# Fitting a nanobody to human cytosolic 5'(3')-deoxyribonucleotidase

A surface that mixes hydrophobic and polar groups poses a double problem: a binder must cover the former while replacing the hydrogen bonds that the latter make with water. This site on human cytosolic 5'(3')-deoxyribonucleotidase is such a surface, assembled from helix, strand and loops. All structures and binding outcomes described here are computed predictions, and none comes from an experiment.

Target sequence: MARSVRVLVDMDGVLADFEAGLLRGFRRRFPEEPHVPLEQRRGFLAREQYRALRPDLADKVASVYEAPGFFLDLEPIPGALDAVREMNDLPDTQVFICTSPLLKYHHCVGEKYRWVEQHLGPQFVERIILTRDKTVVLGDLLIDDKDTVRGQEETPSWEHILFTCCHNRHLVLPPTRRRLLSWSDNWREILDSKRGAAQRE

Starting nanobody: EVQLVESGGGLVQAGGSLRLFCAASGFTSDTLFMAWLRQAPGKRREWVALILDDGSTSYAKSVKDRFTISRDNAKNTVSLQMNSLKPEDTAIYFCAKLSLDGFIYRLSWGQGTQVTVSS

Folding the sequences together gives this model.
Amino acid sequence: MARSVRVLVDMDGVLADFEAGLLRGFRRRFPEEPHVPLEQRRGFLAREQYRALRPDLADKVASVYEAPGFFLDLEPIPGALDAVREMNDLPDTQVFICTSPLLKYHHCVGEKYRWVEQHLGPQFVERIILTRDKTVVLGDLLIDDKDTVRGQEETPSWEHILFTCCHNRHLVLPPTRRRLLSWSDNWREILDSKRGAAQRE
Amino acid sequence: EVQLVESGGGLVQAGGSLRLFCAASGFTSDTLFMAWLRQAPGKRREWVALILDDGSTSYAKSVKDRFTISRDNAKNTVSLQMNSLKPEDTAIYFCAKLSLDGFIYRLSWGQGTQVTVSS
Repeated sequence: MARSVRVLVDMDGVLADFEAGLLRGFRRRFPEEPHVPLEQRRGFLAREQYRALRPDLADKVASVYEAPGFFLDLEPIPGALDAVREMNDLPDTQVFICTSPLLKYHHCVGEKYRWVEQHLGPQFVERIILTRDKTVVLGDLLIDDKDTVRGQEETPSWEHILFTCCHNRHLVLPPTRRRLLSWSDNWREILDSKRGAAQRE
Repeated sequence: EVQLVESGGGLVQAGGSLRLFCAASGFTSDTLFMAWLRQAPGKRREWVALILDDGSTSYAKSVKDRFTISRDNAKNTVSLQMNSLKPEDTAIYFCAKLSLDGFIYRLSWGQGTQVTVSS
């Protein structure tokens, strides 16, 4: 008997191009300020990298992603929409969009719901899991661009697959961890590893 | 268990006004937002207005300055005042509520109420 594989997919940086949207918005609003090009982004929190460059840039960059419309206007990550649709159409597979609200700006939540409906349709809105702690969500895989995903559950049910983006591209993972280079990478092989690995032995 | 019931829909002439109501059980401080959506035949569902737990609001560009979302915590209701109505506003209007259920936020929907704007 094949078990259904539950795939949790992060939104920012995985489905919606947060980094490109942030840089475009920052350069538009602050054209005379220094900025961090995408290929020079390091670390999950863009605000902290801008703070290290010059302390006053932290609030300026935060003002960009805290502005109304920012999340709604994000472009999809290349190949993401097709991959999520294809994955969800596979037999014995359930895809969920597992995302977190911003701590300081509640409008992002409504925009995230609208973004998913606009790009993926109302059936995927039903698949949104909004939480501040992804470790308590049950699943087999979590595809997420954050370096480590921590919370109150020390042994989450899912395996974290690092989704590659500008700020983590140079990270060297230990052999026990896996990475997805892009939506053109072999995500199907990762899913197949969960479908009954014990039965394949 | 959240139940949402919309009311106040009907037929109205272009330029007219209408007020929609949504009665919601469990209208508590753990509600992150309430919203009005609409769907016309053959068209995509549109998020029309939101009101957050801190009282702040946002609106679709197509209805800004014509529609006002508000909430009455004492009556456990949310409403949508619709002014200067246009035939393009004709749709089924749905109430939605996002609230915390344990560690996960859940979105609940009403059945909808029809609004028809005649030219």

Numbering runs sequentially along each chain and follows no antibody scheme. In the starting model, binder L32, F33, W47, L98 and L107 cover the target helix bearing V109, Y113 and R114, while framework R45 forms a salt bridge with target E117. CDR3 lies along target strand residues I129 to T131, and CDR2 meets the target loop at H106. Each step edits the parent, meaning the best design so far.

## The CDR2 flank and the strand beside CDR3

The first step, L to T at position 50 in CDR2, is predicted to destabilize the complex. The leucine only grazes target G110, yet the threonine variant cannot be placed reliably. A shorter, more polar side chain may cover the helix less well.

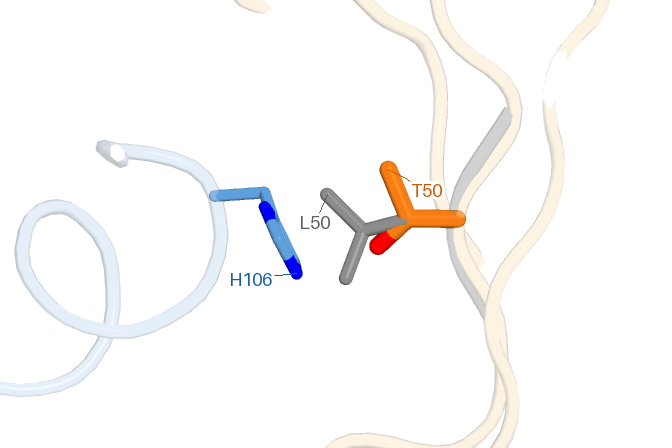
L to T at position 50 near target H106, with the parent overlaid on the new pose, the old side chain gray, the new one orange and the target blue. Here and below, any dashes link polar atoms that lie close in one sampled model; some don't hold up in repeat predictions, and the text doesn't count them.

Combining F to Y at position 103 with I to L at position 104, both in CDR3, is predicted to destabilize the complex greatly. Binder F103 rests against target V136 and Q152 and hydrogen-bonds through its backbone to T131, while binder I104 meets target I129. The variant has no dependable pose, and the effects of the added hydroxyl and the shifted branch cannot be separated.

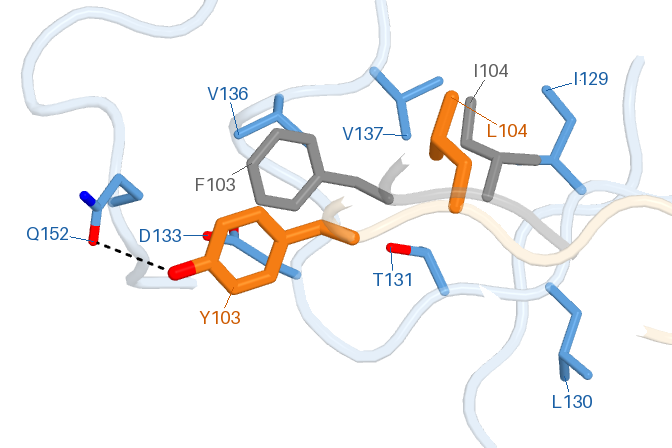
F to Y at position 103 and I to L at position 104, with target I129, T131, V136 and Q152.

D to H at position 53 in CDR2 brings a large predicted destabilization. The aspartate makes only glancing contact with target H106, and the variant's placement is uncertain. Lost charge or added bulk could matter, but so faint a contact does not explain the effect.

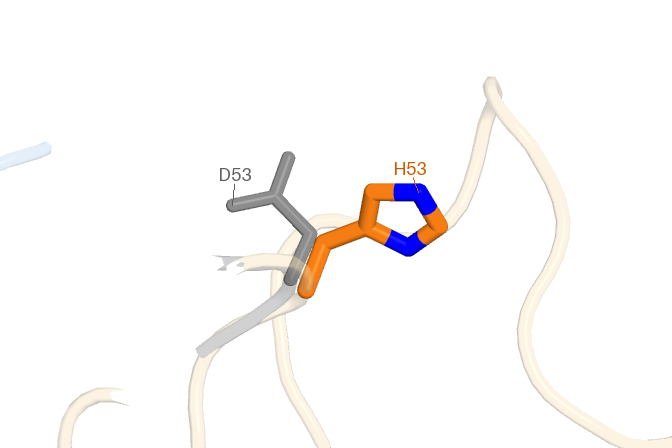
D to H at position 53, with the parent overlaid on the new pose and no target residue near enough to draw.

With S to L at position 56 in CDR2 and I to L at position 104 in CDR3, the complex is predicted to be far less stable. The serine has no lasting partner, whereas the isoleucine touches target I129, and no clear pose emerges after the edits. Leucine at 104 has now accompanied two losses, although never alone.

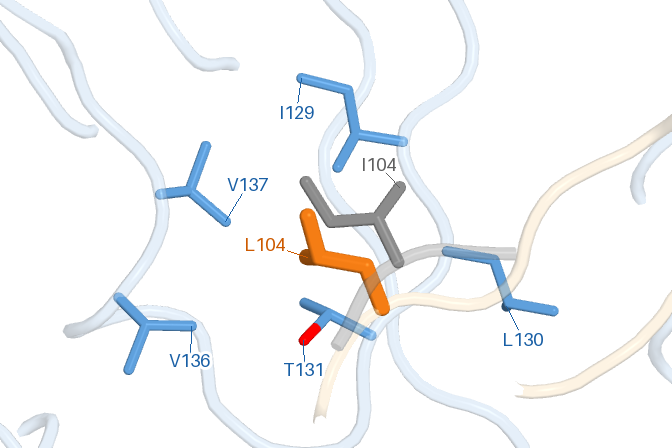
I to L at position 104, beside target I129, L130 and T131.

F to L at position 33 in CDR1, together with F to K at position 103, is predicted to destabilize the complex severely. The edits remove aromatic rings from target V109 and from target V136 and Q152, leaving the binding geometry unresolved. Thinner hydrophobic cover on both patches is a plausible cause.

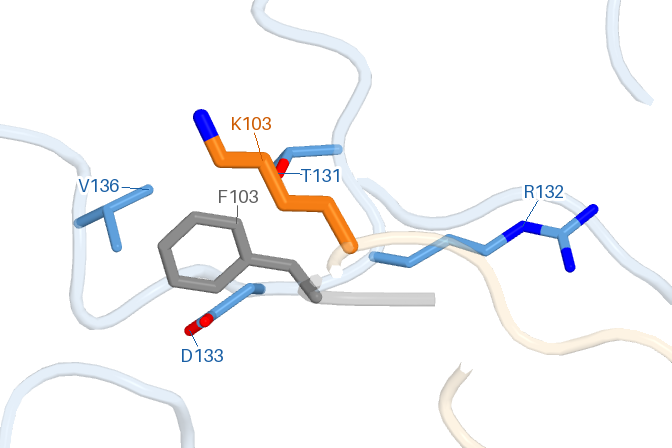
F to K at position 103 near target T131, D133 and V136, with the parent overlaid on the new pose.

Pairing F to L at position 33 with F to Y at position 103 also gives a large predicted destabilization. Keeping a ring at the position that faced target V136 does not restore a trustworthy pose, and either edit could be responsible. The starting design remains the parent.

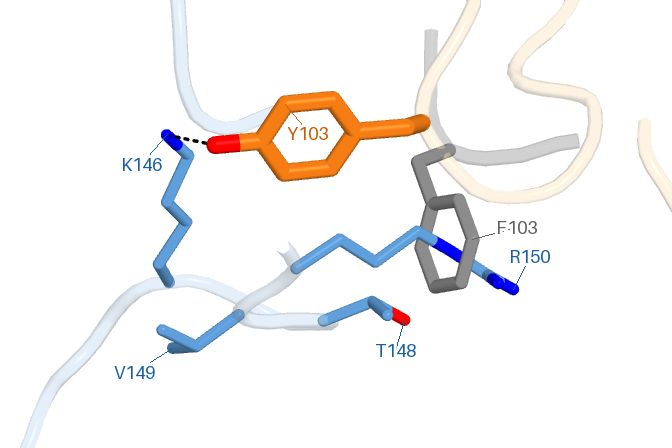
F to Y at position 103 near target K146, T148, V149 and R150, with the parent overlaid on the new pose.

## The histidine loop and the V136 patch

L to Y at position 32 in CDR1 and L to S at position 52 in CDR2 are together predicted to stabilize the complex. Where binder L32 touched target V109, the tyrosine also reaches P101 and H106. The serine keeps its predecessor's contact with target H106 and adds a hydrogen bond to that residue's backbone. Nearby, binder D54 settles against target H106, and binder S56 bonds to target H107. A small polar group may let CDR2 fit this loop more closely, though neither edit is isolated. Both are carried forward.

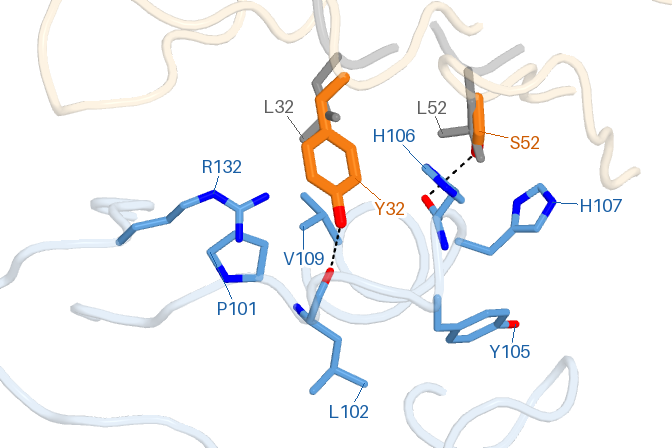
L to Y at position 32 and L to S at position 52, with target P101, H106, H107 and V109.

F to R at position 103 is predicted to destabilize the new parent's complex strongly. Arginine preserves the contacts with target T131, V136 and Q152, and adds a salt bridge to D133 and a hydrogen bond to Q152. These gains do not explain the result; stripping water from the charged group may cost more than they repay.

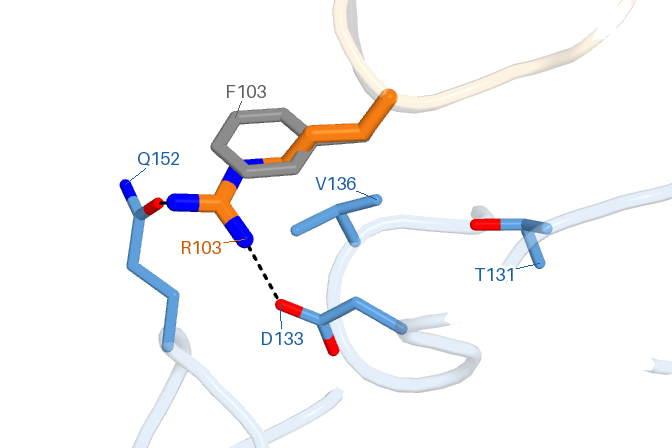
F to R at position 103, among target T131, D133, V136 and Q152.

In CDR2, S to Q at position 52 with T to K at position 57 sharply lowers predicted stability. Glutamine retains the bond to the target H106 backbone, while lysine gives up threonine's marginal contact with target H107. Binder Y32 shifts from target H106 to target Y105, binder D53 loses its bond to target H106, and binder R45 loses its salt bridge. The longer side chains may alter how the whole nanobody sits.

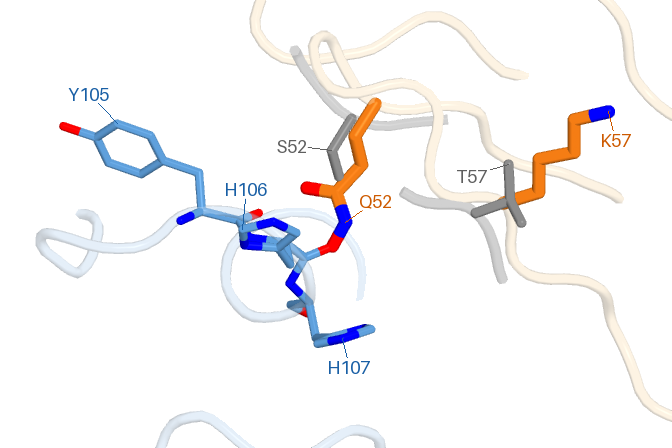
S to Q at position 52 and T to K at position 57, with target Y105, H106 and H107.

## The Y113 face and its margins

Y to L at binder position 105 in CDR3 is predicted to destabilize the complex greatly. The tyrosine lies against target L130, pairs with it backbone to backbone, and hydrogen-bonds to target R132. Leucine could make the same backbone bond but yields no reliable pose, suggesting that the aromatic side chain helps hold this segment in place.

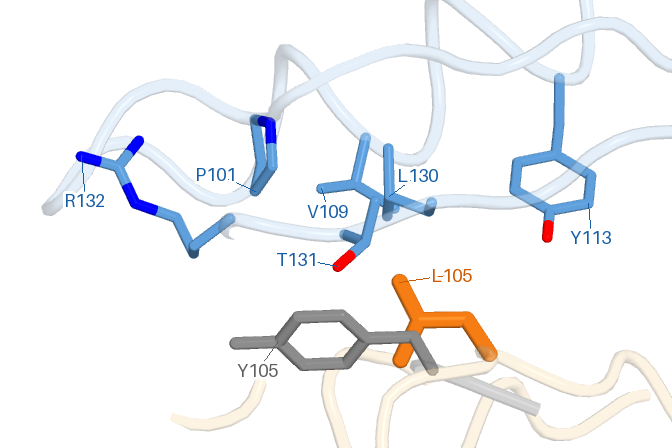
Y to L at binder position 105, with target P101, L130, T131 and R132.

For L to F at position 98 in CDR3, the prediction is again a much less stable complex. Leucine fits against target Y113, whereas the phenylalanine variant finds no well-defined position. Both side chains are hydrophobic, so size or shape is the likelier difficulty.

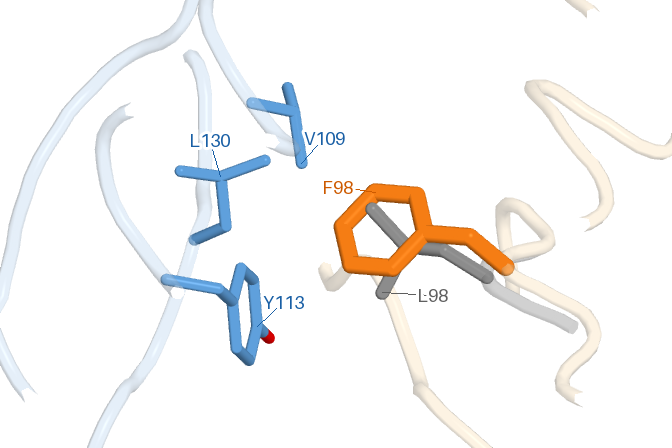
L to F at position 98, beside target V109, Y113 and L130.

Y to L at position 32 with T to A at position 57 is predicted to destabilize the complex. Leucine keeps target V109 but trades P101 and H106 for target Y105, and alanine loses the faint contact with target H107. Binder D53 and D54 form new hydrogen bonds to the loop, while those from binder R44, D53 and S56 to target Q118, H106 and H107, respectively, disappear. This reshuffling points to no single cause.

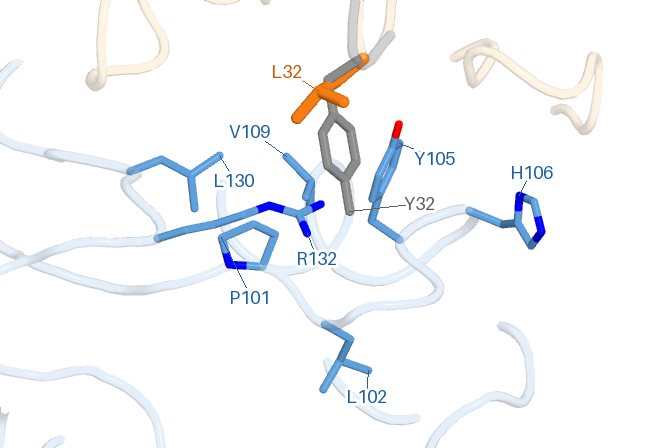
Y to L at position 32, with target P101, Y105, H106 and V109.

F to I at position 103 is predicted to stabilize the complex. Isoleucine keeps the backbone hydrogen bond to target T131 and the contact with V136, but no longer reaches Q152. Since no contact is gained, the benefit may come from a compact aliphatic group fitting the valine more comfortably than a ring or a charge does. The edit joins the parent.

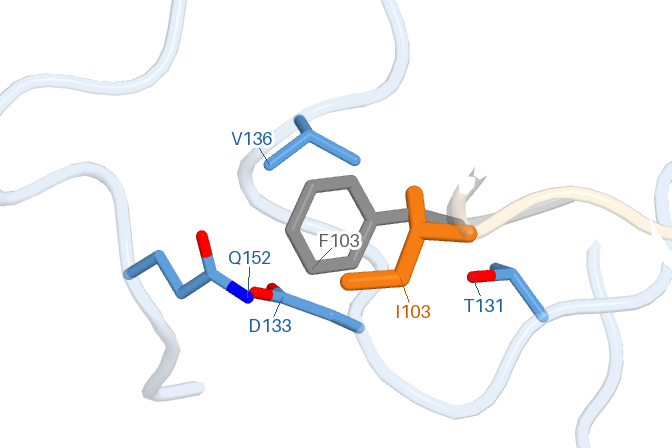
F to I at position 103, among target T131, D133, V136 and Q152.

## The junction of loop and helix

Y to G at position 32 and S to N at position 52 jointly raise the predicted stability of the complex. Glycine abandons target P101 and V109 and merely brushes target Y105, while asparagine maintains the bond to the target H106 backbone. Binder D53 gains a hydrogen bond to target Y105, and binder S56 leaves target H107. Removing the ring may give CDR2 room to adjust, but the credit belongs to the pair, and both edits are kept.

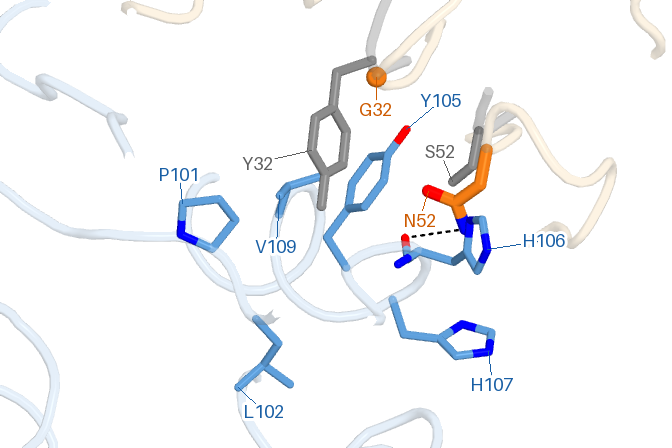
Y to G at position 32 and S to N at position 52, with target P101, Y105, H106 and V109.

N to H at position 52 with D to N at position 53 is predicted to destabilize the complex. Histidine retains target H106 and adds contact with H107 and a bond to the G110 backbone. Binder N53, however, loses the aspartate's hydrogen bonds to target Y105 and H106, which may outweigh those gains.

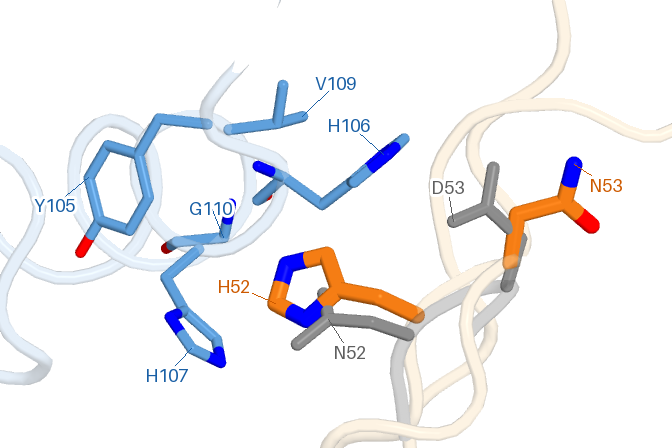
N to H at position 52 and D to N at position 53, with target Y105, H106, H107 and G110.

L to N at position 50 produces a large predicted destabilization. In this parent the leucine sits against target G110, which asparagine scarcely reaches. Binder F33 also loses target V109 and Y113, and binder W47 loses its bond to target E117, although CDR2 gains bonds to target H107. Glycine leaves a hollow on a helix, and leucine seems to fill it better than a smaller polar residue.

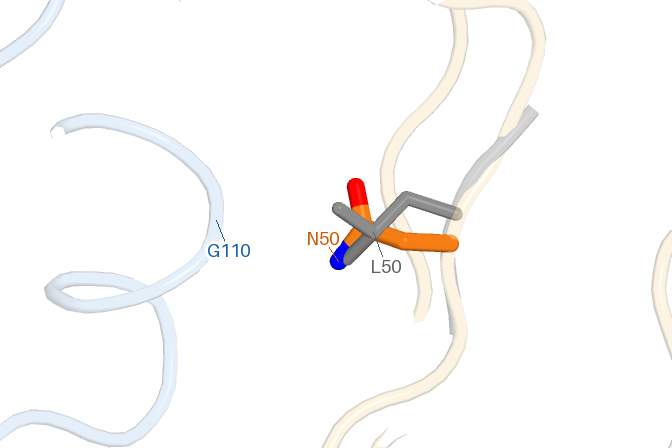
L to N at position 50, opposite target G110.

With G to Q at position 32 and D to S at position 54 in CDR2, predicted stability falls steeply. Glutamine reaches target V109, and serine keeps the aspartate's contact with target H106. However, binder D53 loses its bond to target Y105, and binder I103 parts from target V136. These indirect losses may matter, but cannot be assigned to either edit.

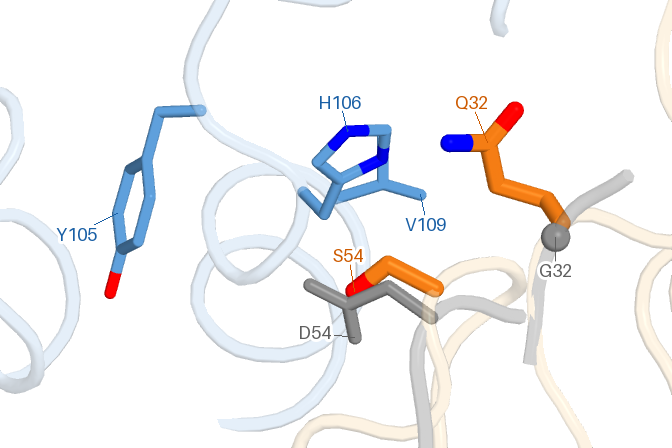
G to Q at position 32 and D to S at position 54, with target Y105, H106 and V109.

G to L at position 32 with Y to W at binder position 105 is predicted to leave stability essentially unchanged. Leucine adds contact with target Y105 and V109. Tryptophan preserves the pairing with target L130 and spreads over P101, T131 and R132. Loss of the bond between binder D53 and target Y105 may offset the wider coverage, and the parent is retained.

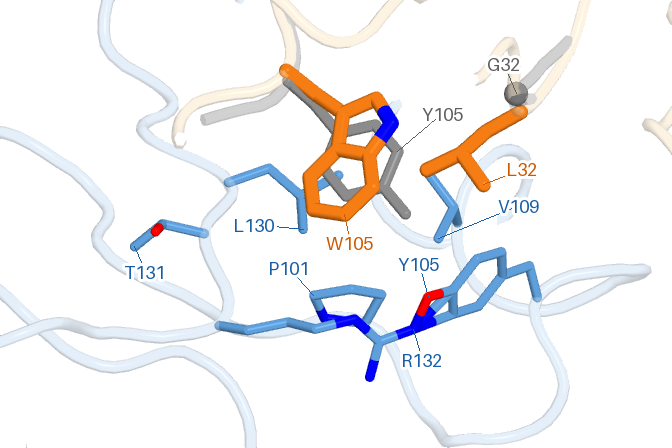
G to L at position 32 and Y to W at binder position 105, with target P101, Y105, V109, L130 and R132.

N to K at position 52 is predicted to destabilize the complex severely. Asparagine hydrogen-bonds to the target H106 backbone, whereas the lysine variant has no convincing placement. A long, positively charged chain probably fits poorly so near the loop.

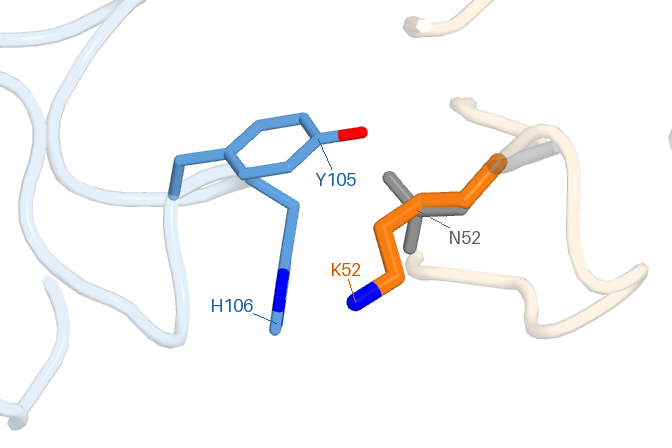
N to K at position 52 near target Y105 and H106, with the parent overlaid on the new pose.

## The interface as a whole

The best design carries L to G at position 32, L to N at position 52 and F to I at position 103. Its complex is predicted to be far more stable than the starting one, and its interface is modelled with confidence.

Final nanobody: EVQLVESGGGLVQAGGSLRLFCAASGFTSDTGFMAWLRQAPGKRREWVALINDDGSTSYAKSVKDRFTISRDNAKNTVSLQMNSLKPEDTAIYFCAKLSLDGIIYRLSWGQGTQVTVSS

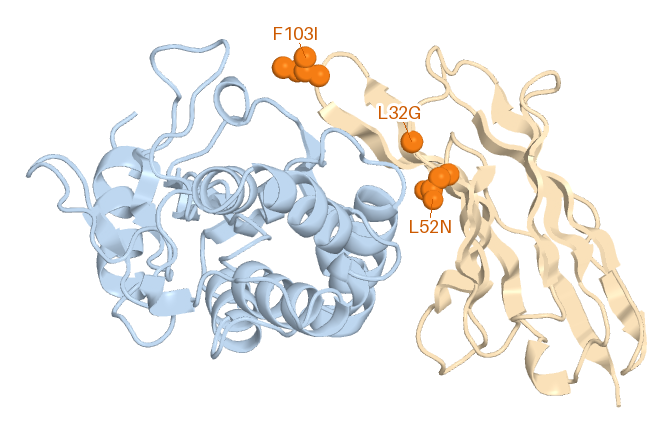
The final complex, with the target pale blue, the binder pale orange and side chains that differ from the start as orange spheres.

The predictions favor hydrophobic cover over the target helix from V109 to R114, supplied by binder F33, W47, L50, L98 and L107. Smaller polar residues at position 50 and phenylalanine at 98 are disfavored. Binder R44, R45 and W47 add polar bonds around target E117, and binder S58 bonds to target R114, although these positions are never varied.

Along the target strand, the favored designs keep backbone hydrogen bonds to L130 and T131, with an aromatic residue at binder position 105 and a compact hydrophobic one at 103. Arginine at 103 fares poorly despite its salt bridge, so added contacts alone are an unreliable guide.

At the target loop bearing Y105 and H106, the predictions favor a short, neutral hydrogen-bonding residue at binder position 52 beside aspartate at 53, and they disfavor lysine at 52 and histidine at 53. Binder position 32 needs no large side chain when asparagine occupies 52, though the evidence for that combination comes only from paired edits.